The nanobody in this exercise covers a patch of the mRNA interferase MazF made of strands, loops and a little helix, where exposed hydrophobic side chains lie beside charged ones. All structures and outcomes here are computed, and none has been confirmed by experiment.

Target sequence: MRRGQVWRIPTVGRERTVLVVGADEVTALYGQALCVVVHEPGAFPESLVTVPLTEPVQGVVGVPDVAGFRQARFDHGKLLGRVDTDTMERVEIALRAILEL

Starting nanobody: EVQLVESGGGLVQAGGSLRLSCAASGSVLEGGNVGWYRQAPGKQRVVVASIFFLGFIFYSNSVKGRFTISRDNAKNTVYLQMNSLKPEDTAVYYCWLRVSGDDEYWGQGTQVTVSS

Modelled complex:
């Protein structure tokens, strides 16, 4: 799993769609990827901390919904594709905002 | 091990109100992400309302303005106040807690049925 990729992964109680936001070197070193969860299209209104996705799937990211997922989740998951550069930049801005970076 | 127990579901007329409660074992609600999901038959559980770290609260567009999520850390309990209920709100409502991506818990679910 690499930064910018969107995966469908098994989690407790349901599958989840996640966008990898963690640095690839950190992900490789610790065997965990920091991700934001992708929810259904229109699940949340647009704001400074919510970002709509159209590729590789339609959905919306609420950036405070961030968590680490271990490699094993991805081993049984499906890579769906990558988000475009503009979408990734919006997610990065929201991450900086909630972390005051 | 964390256990989540929902209560407060039932049958209610359209326009009515219900308050769901979710009690957790231990003190895990204070530091975790908590929320309510709902599931109609044959569908995935979908988010209704969540409280994330630092107190960020998200509501789905379908419930915003009608539902209010809150947390009482002293009672280790999360609530969902549901007002102006509609038949479309009929579902099994699940309490949800995520401490990490690999440390996630669900309650047993409580049925909410809204009749016209």
């Amino acid at each position: 799993m690499r930064r910018g990729q969107v995966w469908r992964i098994p989690t407790v109680g349901r599958e989840r769609t996640v966008l990898v936001v963690g640095a690839d070197e950190v992900t490789a070193l610790y065997g965990q990827a920091l991700c934001v969860v992708v929810h259904e299209p229109g699940a949340f209104p647009e704001s400074l901390v919510t970002v709509p996705l159209t590729e590789p799937v339609q959905g919306v990211v609420g950036v405070p919904d961030v968590a680490g997922f271990r490699q094993a989740r991805f081993d049984h998951g499906k890579l769906l594709g990558r988000v475009d550069t503009d979408t990734m930049e919006r997610v990065e801005i929201a991450l900086r905002a909630i972390l005051e970076l | 091990e964390v256990q989540l127990v929902e209560s407060g579901g039932g049958l209610v007329q359209a326009g009515g109100s219900l308050r769901l409660s979710c009690a957790a074992s231990g003190s895990v609600l204070e530091g975790g992400n908590v929320g309510w999901y709902r599931q109609a038959p044959g569908k995935q559980r979908v988010v209704v309302a969540s409280i994330f770290f630092l107190g960020f609260i998200f509501y789905s567009n379908s419930v915003k303005g009608r539902f209010t999520i809150s947390r009482d850390n002293a009672k280790n309990t999360v609530y969902l106040q549901m007002n102006s209920l509609k038949p479309e709100d009929t579902a099994v409502y699940y309490c949800w807690l995520r401490v990490s991506g690999d440390d996630e818990y669900w309650g047993q679910g409580t049925q909410v049925t809204v009749s016209s």

Residues are numbered sequentially along each chain, without an antibody numbering scheme. Each step mutates the parent sequence, meaning the best nanobody so far, and is judged against it.

The binder's CDR2 residue Phe56 rests on the target's Pro64 and Ile98. Is F56L a neutral change for predicted binding?

Result: No, it is detrimental, and the parent stays. The variant has no reliable pose, so its contacts cannot be read. Leucine keeps the hydrophobic character, but its branched shape may fit this spot less well.

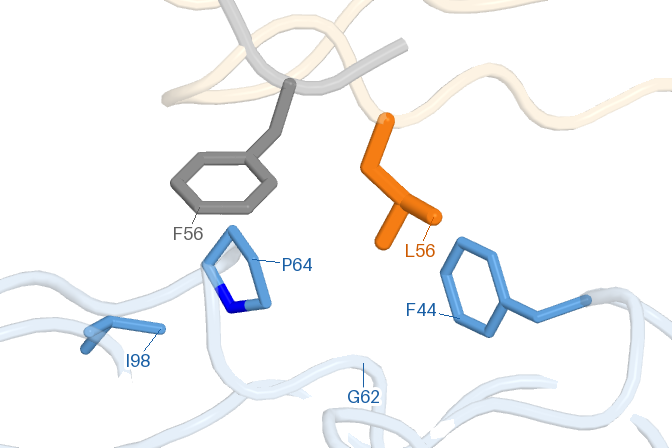
F56L is shown with target Phe44, Pro64 and Ile98, with the old side chain in gray, the new one in orange and target residues in blue. These views use one predicted model apiece and draw its polar contacts as dashes; the discussion ignores those that don't recur across predictions.

Nearby, the binder's Phe58 lies against the target's Phe44, Val49, Thr50, Gly62 and Pro64. What is the predicted effect of F58W on binding?

Result: Negative, so the mutation is dropped. No convincing complex emerges. The site already surrounds phenylalanine closely and may not comfortably take a double ring.

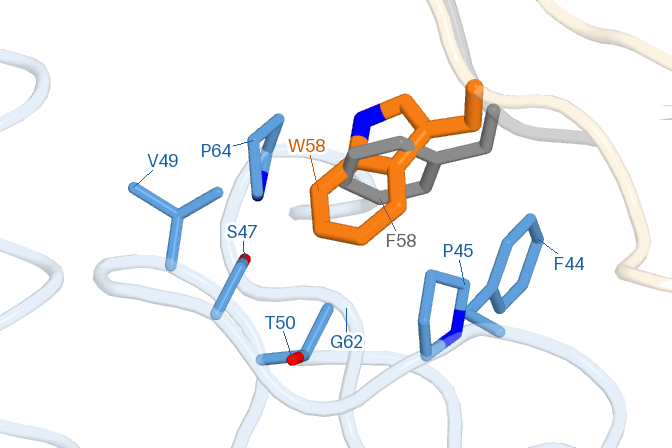
F58W is shown with target Phe44, Val49, Thr50 and Pro64.

Also in CDR2, Phe52 contacts the target's Pro64 and Asp65. Is F52H favourable or unfavourable for modelled binding?

Result: Strongly unfavourable, and the parent is kept. The binder's placement becomes uncertain. Histidine's smaller, more polar ring probably covers the proline less well.

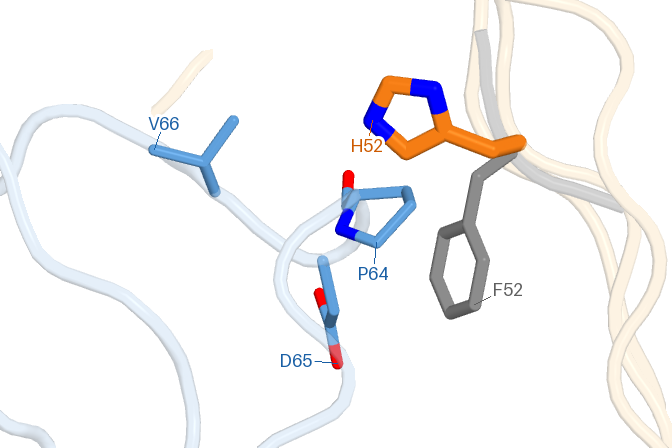
F52H, laid onto the parent's pose, is shown with target Pro64, Asp65 and Val66.

Consider the same Phe52, still against target Pro64 and Asp65. How does predicted affinity change with F52Y?

Result: It rises sharply, and this variant becomes the parent sequence. Tyr52 keeps both contacts and adds a hydrogen bond to Asp65. The likely advantage is that tyrosine preserves the six-membered ring while offering a hydroxyl to the polar surface beside the proline.

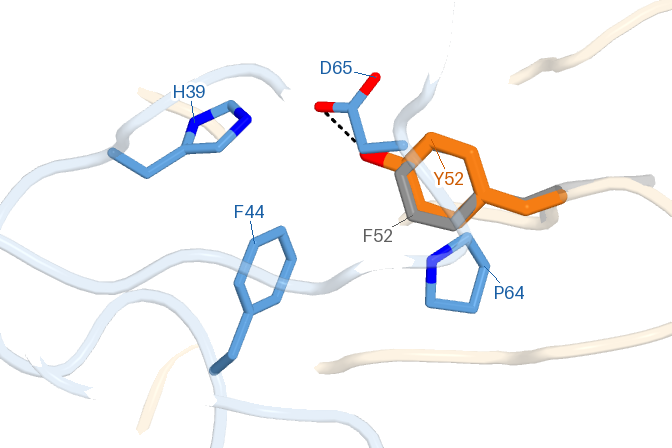
F52Y is shown with target His39, Phe44, Pro64 and Asp65.

In CDR3, Arg98 forms a salt bridge with the target's Asp65 and leans on its Ala67, but sits near the like charge of its Arg16. Is the effect of R98L on predicted affinity positive, negative or null?

Result: Very negative, so Arg98 stays. The variant finds no dependable pose. Leucine removes any repulsion from Arg16, but the salt bridge it gives up is probably worth much more.

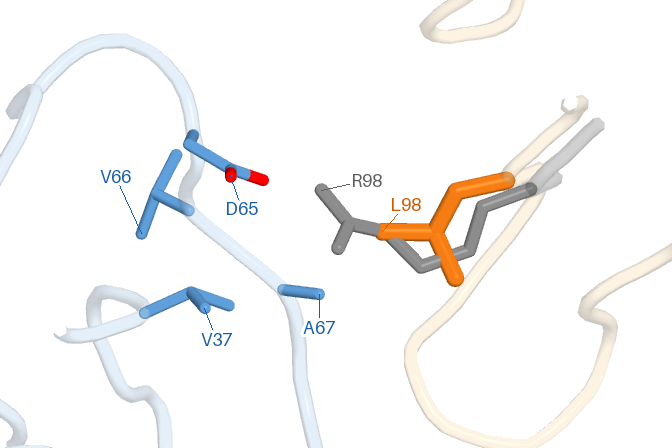
R98L is shown with target Val37, Asp65, Val66 and Ala67.

With Tyr52 in place, the binder's Phe58 touches target Phe44, Val49, Thr50 and Pro64. Is F58W neutral for computed binding in this background?

Result: No, it is highly detrimental and is dropped again. Trp58 reaches the same residues, but Tyr52 loses its hydrogen bond to target Asp65, and the binder's Lys64 leaves target Pro45. The extra bulk seems to unsettle its neighbours without finding a new partner.

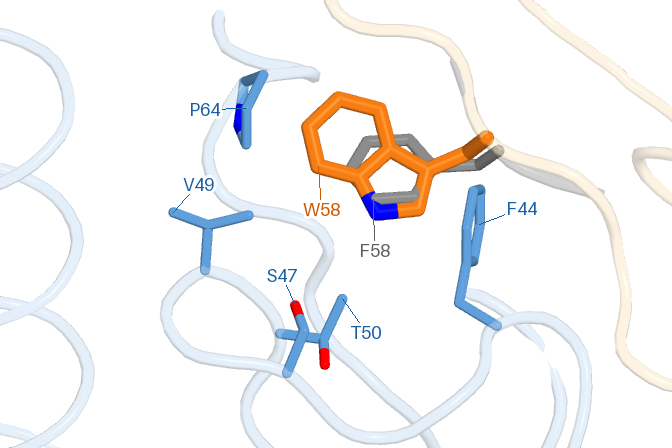
F58W is shown with target Phe44, Ser47, Val49, Thr50 and Pro64.

The binder's Phe53 and Phe56 both lie on target Pro64 and Ile98, with Phe56 also reaching Val49, while Trp96 in CDR3 only grazes target Arg16. What, does F53K/F56Y/W96S do to predicted binding?

Result: Negative, by a wide margin, and the parent stands. Tyr56 retains the old contacts, but neither Lys53 nor Ser96 holds on to the target. The binder's Val46 also parts from target Glu40, and its Arg98 from target Ala67. Lost hydrophobic packing is a plausible cause, though this step cannot apportion the blame.

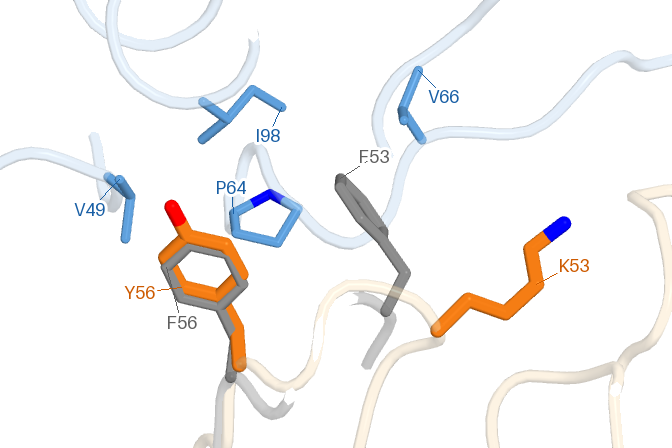
F53K and F56Y are shown with target Val49, Pro64, Val66 and Ile98.

Gly101 in CDR3 makes a backbone-to-backbone hydrogen bond with the target's Gly68. Does G101F count as favourable or unfavourable for predicted binding?

Result: Favourable, and it is carried forward. Phe101 lies against target Gln32, Gly68 and Arg70. The binder's Asp102 takes over the backbone bond to Gly68, and gains packing against target Phe69 and a backbone hydrogen bond to target Arg73. The ring probably helps by covering surface that glycine leaves bare and by reseating the loop.

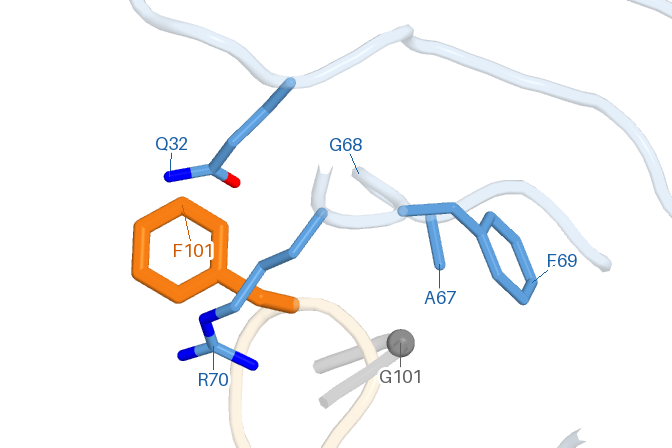
G101F is shown with target Gln32, Gly68, Phe69 and Arg70.

Asn33 in CDR1 has no lasting contact with the target, Phe56 touches target Pro64 and Ile98, and Phe58 touches target Phe44, Val49, Thr50 and Pro64. What happens to predicted affinity with N33S/F56N/F58V?

Result: It rises, and all three mutations enter the parent sequence. Ser33 stays clear of the target, Asn56 still meets Pro64 and Ile98, and Val58 keeps only Phe44 and Pro64. The binder's Leu54 now reaches target Ile98, and its Asn61 gains a hydrogen bond to the backbone of target Phe44. Meanwhile Phe53 leaves Pro64 and Ile98, and Tyr52 loses its hydrogen bond to Asp65.

Smaller side chains may let CDR2 settle differently, but no single mutation can take the credit. Evidently neither 56 nor 58 has to be aromatic in this combination, and the Tyr52 hydrogen bond is not indispensable.

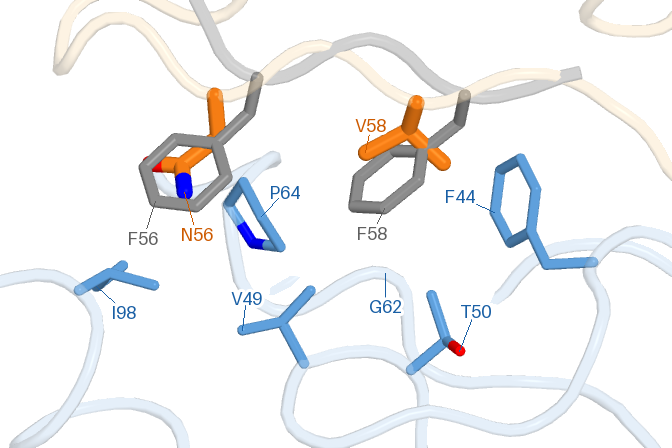
F56N and F58V are shown with target Phe44, Val49, Thr50, Pro64 and Ile98.

The binder's Asp102 forms salt bridges with target Arg70 and Arg73, hydrogen bonds to the backbone at Gly68 and Arg70, and packs against Phe69. Does D102Q have a positive, negative or null effect on expected affinity?

Result: Strongly negative, so Asp102 is retained. Gln102 manages only a hydrogen bond to target Gln32. Phe101 picks up the backbone bond to Gly68 but slips off Gln32 and Arg70, and the binder's Asp103 loses its salt bridge to Arg70. A short, negative side chain between the arginines appears to anchor this whole stretch of CDR3.

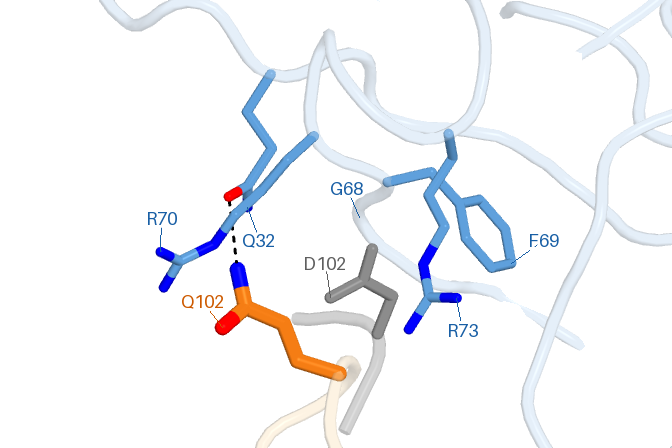
D102Q is shown with target Gln32, Gly68, Arg70 and Arg73.

The binder's Arg98 still pairs with target Asp65 and touches Ala67, close to the target's Arg16. Does R98G leave predicted binding unchanged?

Result: No, it is severely detrimental, and the parent is kept. No trustworthy pose is found. Glycine may loosen the loop, but what it shares with leucine is the missing positive charge, which points again to the salt bridge.

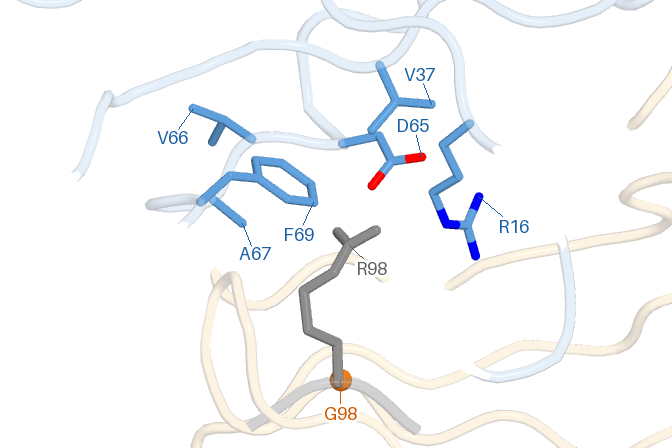
R98G, laid onto the parent's pose, is shown with target Arg16, Asp65 and Ala67.

The binder's Trp96 only brushes target Arg16 and Asp65. Which word describes the predicted effect of W96S alone?

Result: Negative, and greatly so; Trp96 stays. The complex can no longer be placed with confidence. Such light contacts do not explain the loss, so tryptophan may instead support the shape of CDR3. This mutation could also account for the drop with F53K/F56Y/W96S.

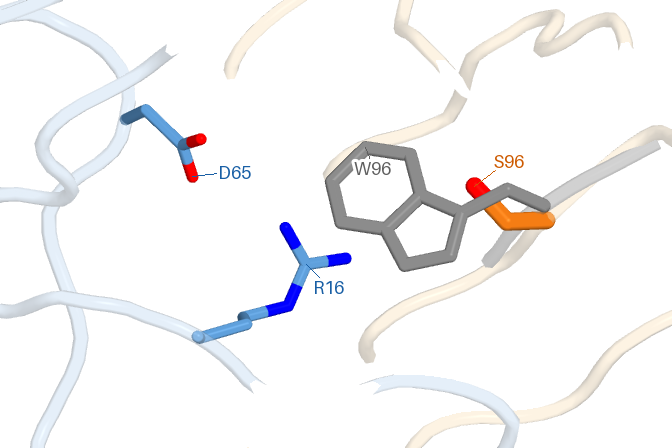
W96S, laid onto the parent's pose, is shown with target Arg16 and Asp65.

Ser100 in CDR3 makes only glancing contact with target Arg70. Is S100D favourable or unfavourable for computed binding?

Result: Neither; it looks neutral and is not adopted. Asp100 makes a backbone hydrogen bond to Arg70, while Phe101 regains target Gly68 and the binder's Glu104 bonds to target Thr11. The new charge forms no salt bridge, perhaps because Asp102 and Asp103 already engage that arginine.

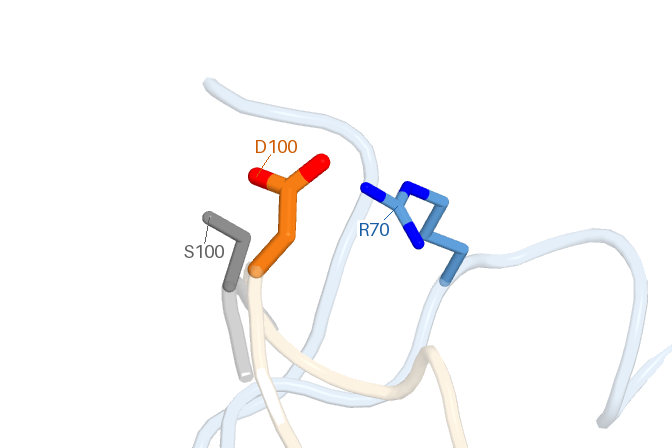
S100D is shown with target Arg70.

The binder's Tyr52 sits on target Pro64 and Asp65, its Leu54 on target Ile98, and its Phe101 on target Gln32 and Arg70. How does predicted affinity respond to Y52R/L54F/F101Y?

Result: It falls steeply, and none of the mutations is kept. With no credible pose, their effects cannot be separated. Losing the ring at 52 is a reasonable suspect given that position's sensitivity, but either of the other changes could contribute.

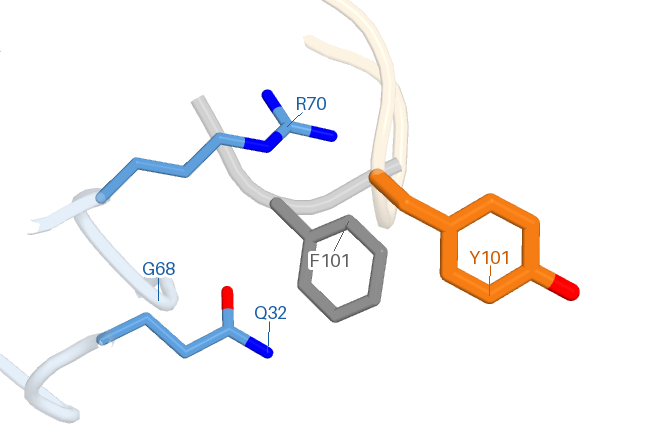
F101Y, laid onto the parent's pose, is shown with target Gln32, Gly68 and Arg70.

Take Phe101 by itself, against target Gln32 and Arg70. Is the predicted effect of F101M on affinity positive, negative or null?

Result: Essentially null, so the parent remains. Met101 touches the same residues. This suggests that the site rewards nonpolar bulk along the glutamine and arginine side chains, whether aromatic or not.

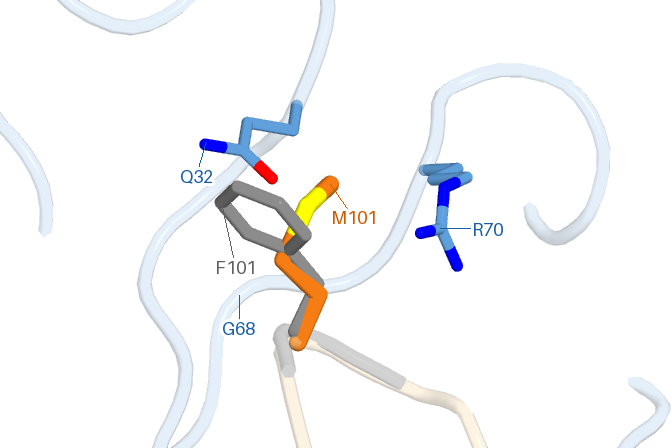
F101M is shown with target Gln32, Gly68 and Arg70.

Tyr52 in CDR2 still lies against target Pro64 and Asp65. Is Y52W a neutral change for modelled binding?

Result: No, it is very detrimental, and Tyr52 stays. Trp52 keeps both contacts and adds target Gly62, so the contacts alone do not explain the drop. Since histidine also fares poorly, the site seems particular about ring size and shape.

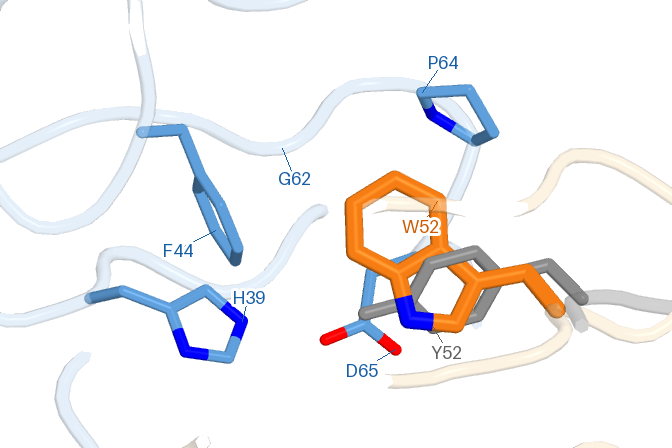
Y52W is shown with target Phe44, Gly62, Pro64 and Asp65.

Glu104 in CDR3 forms a salt bridge with target Arg16. What is the predicted effect of E104D on binding?

Result: Negative, so Glu104 is kept. Asp104 still makes the salt bridge, but its shorter side chain may reach the arginine with poorer geometry.

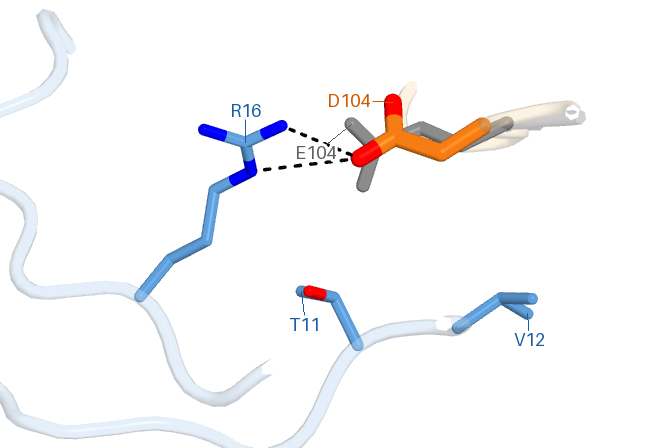
E104D is shown with target Thr11, Val12 and Arg16.

The best design overall carries N33S/F52Y/F56N/F58V/G101F. Its predicted binding is far better than that of the starting nanobody, and its interface is modelled with confidence.

Final nanobody: EVQLVESGGGLVQAGGSLRLSCAASGSVLEGGSVGWYRQAPGKQRVVVASIYFLGNIVYSNSVKGRFTISRDNAKNTVYLQMNSLKPEDTAVYYCWLRVSFDDEYWGQGTQVTVSS

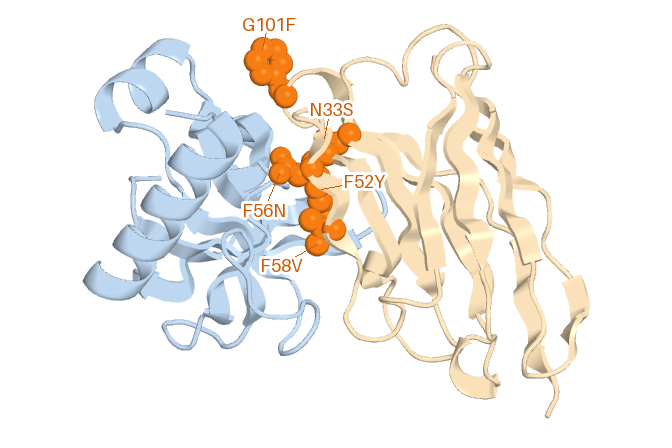
The whole final complex is shown with the target in pale blue, the binder in pale orange and the side chains that differ from the start as orange spheres.

On this target, the predictions favour a CDR3 that matches the local charges: Arg98 for target Asp65, Asp102 for target Arg70 and Arg73, and the longer Glu104 for target Arg16. They also favour phenylalanine or methionine at 101, and Trp96 despite its slight contact. In CDR2, tyrosine is the preferred residue at 52, over target Pro64 and Asp65. Leu54, Asn56 and Val58 cover the target's hydrophobic Ile98, Pro64 and Phe44, although the last two substitutions are supported only as a set with Ser33. The framework contributes untested contacts, including Tyr37 with target Arg16, Val47 and Asn61 with target Phe44, and Trp106 with target Val12 to Arg14.

The predictions argue against removing the charge at 98 or 102, shortening 104, or putting serine at 96. They likewise disfavour histidine or tryptophan at 52, tryptophan at 58, and leucine as a lone change at 56.